Engineer: The target is an EpsI family protein from Gammaproteobacteria, possibly just one domain of it.

Target sequence: MQLDQGWTGQSEPIEEIYLESLNLDDYVMADFRRAGSARVNFYTAFYASQLAGKSAHSPRSCLPGGGWELTELETMSLPDPRTGAPVPINRALIQRGTASQLVYYWFEQRGRVLANEYLVKWYIFIDALQRSRTDGALVRLVVPITPPGGVVEADAALTEFFGQVKTRLHRYVPE

Starting minibinder: RTLLERLEEVENEEQADEFMDKLISIAKEVGVSPRMVVRFLEELGRQGRLPKIMKRKLRKFKREVEQ

The predicted pose of the binder on its target:
């Protein structure tokens, strides 16, 4: 699997024990790499219906499992690679022991890109009433925060990767 | 037929109650608060899309939410 600017990815399965708890309908998880860059974990999970306990925006869905502690969470904007318009995303720092990771995540629903969980719920409600659909997806990018570049290099990596993957999300997430 | 398409066809108490029950059920499943349901219905009223009988149901529901 290949993106622009030399990024190549290899798909990885989620372990069955974790997959069962996520209650998703379809997913892609892949590690992407490019010479001279840290590896970026790409994850998208699709939910055909976000009702009755199935949700792309639940805490279990949004952040990596396995004992990671959230140390920072903020909403920010990244430029849309096609239009330059601001795209809202969540930026999180997570830590486990001496290991740290940077996470960018957001939601794709019926052509909308959302970061705010209340807006996600609102549009699920509206879509259920108007279209009888509540499908959506979580998109999540994760990169390790490692010396010497630290969080600055991690942000640069995910910002670049966002630009590359955003144009290709239609392959993984219905509009 | 979507739920919103059925709103314009509400003509009696039974239909109005059925609409409200279904709307509240969907809101609960999604996790949308009762206050947001009230705001939604108030906006439909402002747009002229809420039948008179439904305005009475909205007032009743709003009182219940505020308790």
């Amino acid at each position: 699997m290949q993106l622009d600017q030399g990024w190549t990815g290899q798909s990885e399965p989620i372990e069955e024990i974790y997959l069962e708890s996520l209650n998703l309908d379809d997913y892609v998880m892949a590690d992407f790499r490019r010479a001279g860059s840290a590896r970026v974990n790409f994850y998208t999970a699709f939910y055909a219906s976000q009702l009755a306990g199935k949700s792309a925006h639940s805490p279990r869905s949004c952040l990596p499992g396995g004992g990671w502690e959230l140390t920072e969470l903020e909403t920010m904007s990244l430029p849309d690679p096609r239009t330059g318009a601001p795209v809202p995303i969540n930026r999180a720092l997570i830590q486990r022991g001496t290991a740290s990771q940077l996470v960018y995540y957001w939601f794709e629903q019926r052509g909308r890109v959302l970061a705010n969980e209340y807006l996600v719920k609102w549009y699920i409600f509206i879509d259920a009433l108007q279209r009888s659909r509540t499908d959506g997806a979580l998109v999540r990018l994760v990169v390790p925060i490692t010396p010497p570049g630290g969080v600055v290099e991690a942000d640069a990596a995910l910002t670049e990767f966002f630009g590359q993957v955003k144009t290709r999300l239609h392959r993984y997430v219905p509009e | 037929r979507t739920l919103l398409e059925r709103l314009e066809e509400v003509e009696n108490e039974e239909q109005a109650d059925e609409f409200m029950d279904k709307l509240i059920s969907i809101a609960k499943e999604v996790g949308v608060s009762p206050r947001m349901v009230v705001r939604f219905l108030e906006e439909l009223g402002r747009q002229g899309r809420l039948p008179k009988i439904m305005k009475r149901k909205l007032r009743k529901f709003k009182r219940e939410v505020e308790q």

Where is the site?

Analyst: It lies along the target helix spanning K121 to R131, with neighbouring S132 and the Q50–G53 loop. The structures and binding effects discussed here are all computed, not measured.

Engineer: Does combining L3I, L23W, I26M and V32F in the binder improve binding, or is it a liability?

Analyst: It's a large predicted liability, so the starting design stays. Originally, binder L3 meets target L129, L23 meets F125 and L129, I26 meets F125, and V32 meets K121, W122 and F125. The variant can't be placed reliably. The new aromatics may crowd the interface, but no substitution can be singled out.

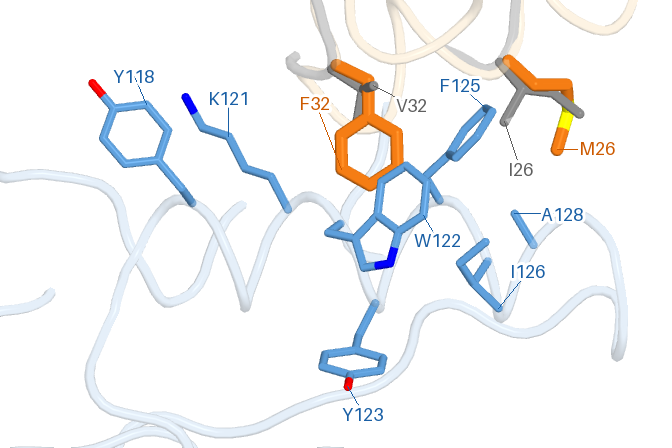
V32F and I26M overlaid on the earlier pose near target K121, W122 and F125, with old side chains gray, new ones orange and target residues blue. Each close-up shows one of several predicted models, with close polar atoms joined by dashes; the discussion ignores those that don't recur across predictions.

Engineer: Say what T2P does to the interaction with the target.

Analyst: It's predicted to tighten it, and this becomes the best design so far. In the binder's opening loop, threonine touches target Q130, while proline reaches R131 as well. Its ring restricts the backbone, which may steady the approach to helix 1.

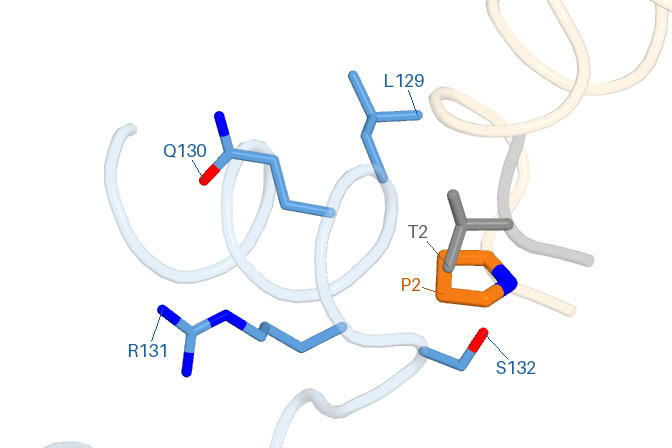
T2P beside target Q130 and R131.

Engineer: If we swap in G31W, does the binder hold on any differently?

Analyst: Yes, its modelled hold weakens, so G31 stays. This loop glycine only grazes target K121. Tryptophan rests against that lysine, but binder V30 loses its own contact there. The turn after helix 2 may need glycine's flexibility.

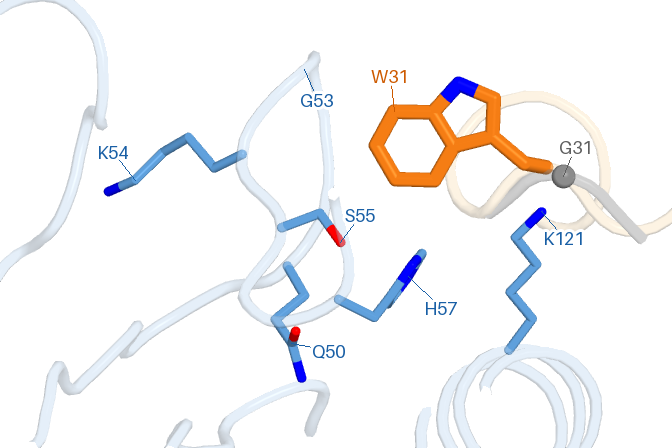
G31W near target G53 and K121.

Engineer: Tell me plainly whether E5V helps or harms binding.

Analyst: Neither, in the prediction, and it isn't kept. E5, in the binder's helix 1, just brushes target Q130, and valine makes no lasting contact. That glancing touch seems dispensable.

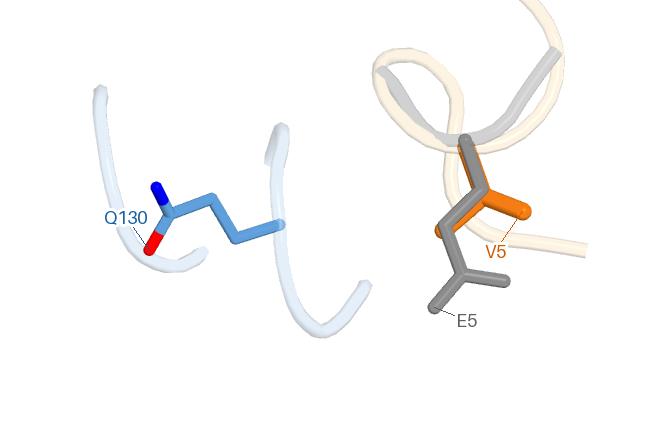
E5V near target Q130.

Engineer: Does A27M compromise recognition of the target?

Analyst: No, predicted recognition is about the same, and A27 stays. This helix 2 alanine sits against target F125, which the longer methionine only skims. Binder V37 gains contact with F125 while F40 loses it, suggesting rearrangement without net benefit.

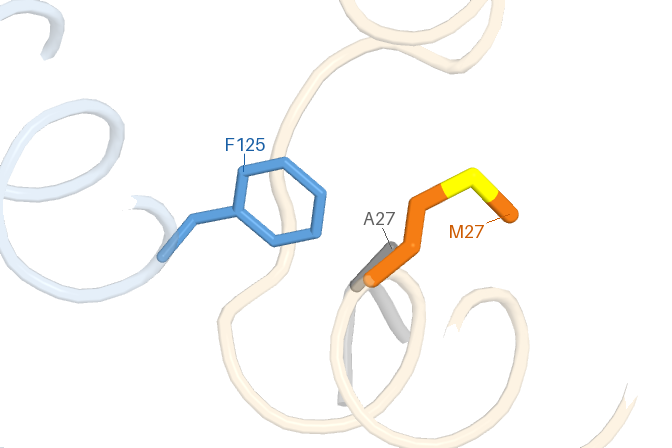
A27M beside target F125.

Engineer: Is V32R an improvement or a liability?

Analyst: A severe liability for predicted binding, so it's dropped. Valine, in the binder loop before helix 3, nestles against target W122 and F125. With arginine, no dependable bound arrangement emerges. A long, charged side chain probably fits poorly against those rings.

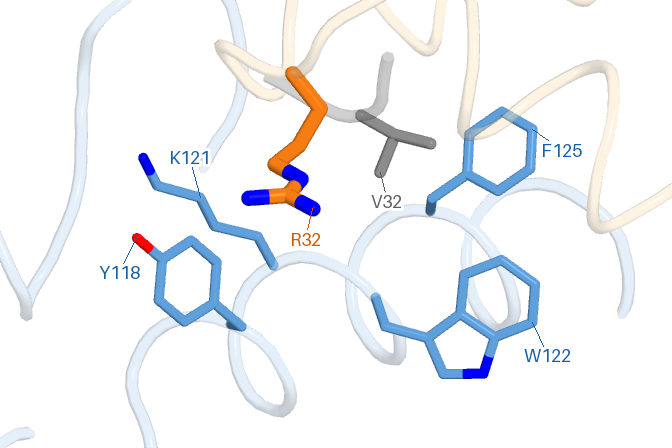
V32R near target K121, W122 and F125.

Engineer: What does E29Q do to the interaction?

Analyst: It tightens the modelled interaction, and joins T2P in the best design so far. Both side chains lie against target L51 from the binder's helix 2, so that contact alone doesn't explain the gain. A neutral amide may be easier to shield from water beside leucine, and it can donate hydrogen bonds.

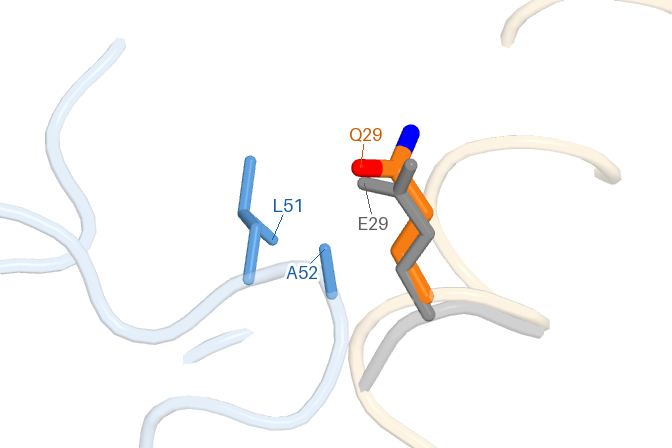
E29Q beside target L51 and A52.

Engineer: With V30M swapped in, does the hold change?

Analyst: Yes, the predicted hold is far weaker, so V30 stays. From helix 2, valine fits against target K121, I124 and F125, whereas methionine meets T134 instead. Binder I26 picks up L129, but Q29 loses L51, and V32 loses K121 and W122. The longer side chain apparently shifts its neighbours too.

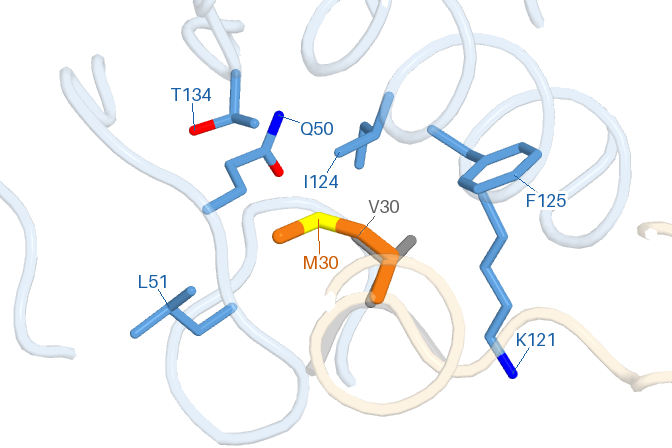
V30M among target K121, I124, F125 and T134.

Engineer: Plainly, does V32Y help or harm?

Analyst: It harms predicted binding badly and isn't kept. Tyrosine retains valine's contacts with target K121, W122 and F125, and binder I26 gains L129. But binder V30 loses K121, and M36 loses W122. Together with the arginine result, this suggests position 32 has little spare room.

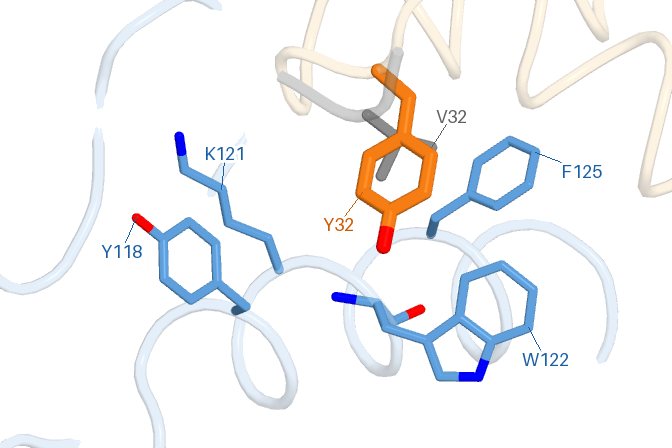
V32Y beside target K121, W122 and F125.

Engineer: Do R6Q, R35I, M36L and F40Y together compromise recognition?

Analyst: No, predicted recognition improves, and all four enter the best design so far. Binder positions 6 and 35 make no sustained target contact before or after. In helix 3, L36 keeps methionine's contact with target W122, while Y40 keeps phenylalanine's contacts with W122, I126 and L129 but gives up F125. Leucine is less flexible than methionine, and losing two arginines might ease repulsion from target K121 and R131. Still, the contacts don't explain the gain, and the credit belongs to the set.

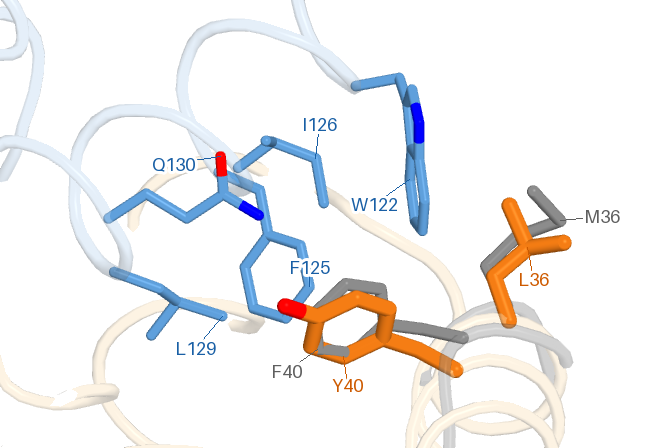
F40Y and M36L near target W122, F125, I126 and L129.

Engineer: Does P2W improve binding, or is it a liability?

Analyst: It's a major liability in the model, so P2 stays. Proline touches target Q130 and R131, but tryptophan retains only R131. Binder L3 also loses its backbone hydrogen bond to the backbone of L129. Replacing the rigid proline with a bulky residue may pull this segment out of alignment.

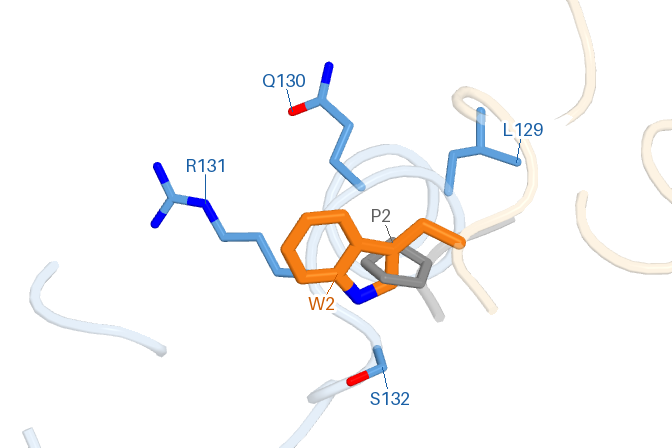
P2W near target L129, Q130 and R131.

Engineer: Say what V30D, V32L, L36V and Y40A together do to the interaction.

Analyst: They're predicted to loosen it drastically, and none is kept. The original binder residues cover target K121, W122, I124, F125, I126 and L129, whereas the variant has no credible placement. Aspartate brings charge to a greasy patch, leucine adds bulk at 32, and the other two shrink the cover over W122. Any of these could contribute.

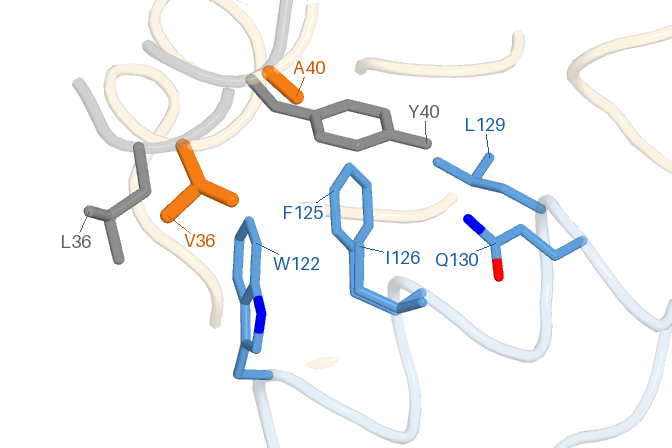
Y40A and L36V overlaid on the earlier pose near target W122, I126 and L129.

Engineer: If we swap in P2Y, does the binder hold on differently?

Analyst: Yes, it's expected to hold less well, so proline remains. Tyrosine keeps the contacts with target Q130 and R131 and adds S132. That wider reach may not repay the loss of proline's backbone restraint.

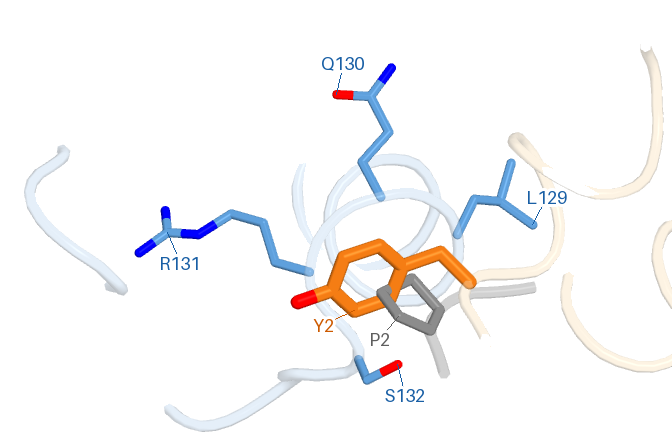
P2Y beside target Q130, R131 and S132.

Engineer: Tell me whether combining P2A, L3E, Q29G and Y40I helps or harms.

Analyst: It harms predicted binding greatly, and the set is discarded. Beforehand, binder P2 meets target Q130 and R131, L3 lies against L129, and Y40 covers W122, I126 and L129. Q29 touches L51 and hydrogen-bonds to the backbone of A52. Afterwards, the binder's position is uncertain. Glycine can't supply that side-chain bond, and glutamate is a poor partner for leucine, but the effects can't be separated.

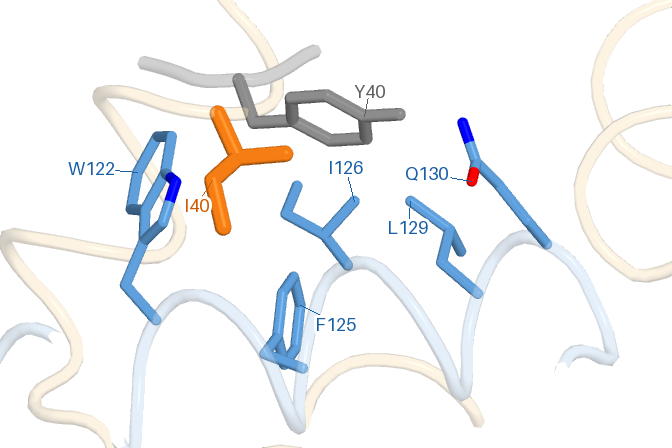
Y40I near target W122, I126 and L129.

Engineer: Does P2H compromise recognition?

Analyst: Yes, modelled recognition suffers, and P2 stays. Histidine preserves the contacts with target Q130 and R131 and adds a hydrogen bond to S132. An exposed bond competes with water and may be worth little. Proline outperforms every alternative tried alone here, consistent with backbone shape mattering more than reach.

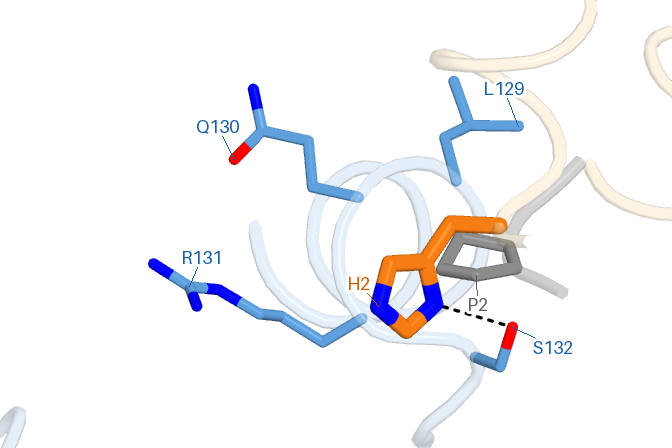
P2H beside target Q130, R131 and S132.

Engineer: Do L3I, L23V, A27N and V30H together improve binding, or are they a liability?

Analyst: They're a heavy predicted liability and aren't kept. Binder I3 preserves both the side-chain contact and the backbone bond with target L129, and N27 still meets F125. But the shorter V23 scarcely reaches F125 and L129. H30 keeps I124 while trading K121 and F125 for L51 and T134, partly echoing V30M. Thinner coverage of F125 is a plausible cause, though no substitution is isolated.

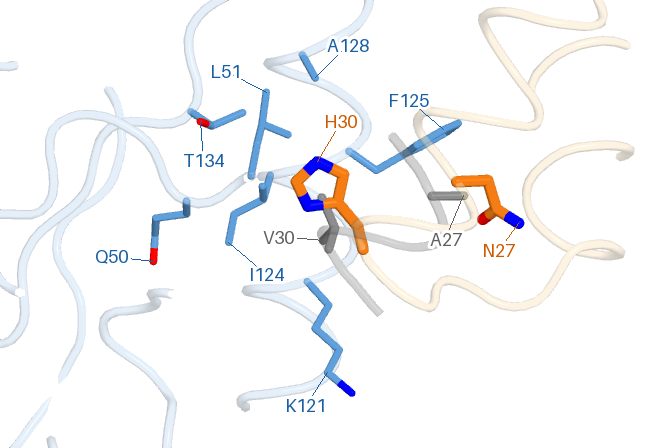
V30H and A27N near target L51, I124, F125 and T134.

Engineer: Which design is best overall?

Analyst: The one carrying T2P, R6Q, E29Q, R35I, M36L and F40Y. Its predicted binding is far better than the start's, and its interface is modelled with confidence.

Final sequence: RPLLEQLEEVENEEQADEFMDKLISIAKQVGVSPILVVRYLEELGRQGRLPKIMKRKLRKFKREVEQ

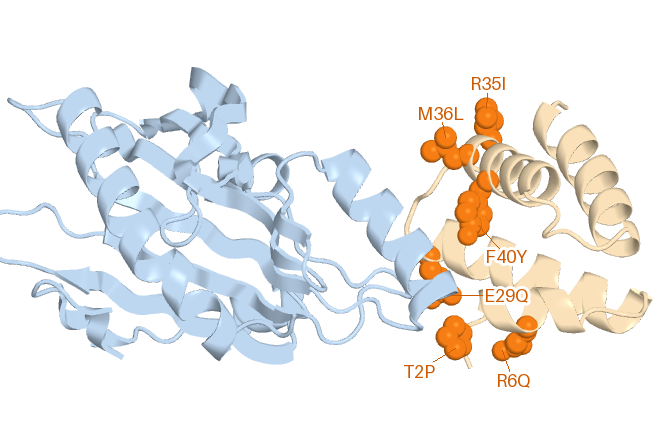
The final complex, with the target pale blue, the binder pale orange and side chains that differ from the start as orange spheres.

Engineer: What does this target want from a binder?

Analyst: The predictions favor close hydrophobic cover of target W122, F125 and L129. Binder L23, I26 and A27 gather around F125, while compact valines at 30 and 32 fit between K121 and the neighbouring nonpolar residues. Leucine at 36 and an aromatic at 40 cover W122, though their individual benefits are unresolved.

At one edge, the predictions favor proline at 2, followed by leucines at 3 and 4 whose side chains and backbones engage target L129. At the other, they favor neutral glutamine at 29, facing L51 and A52. They disfavor aromatics at 2, tryptophan in place of G31, and longer or bulkier side chains at 30 and 32, even when the replacement makes new contacts.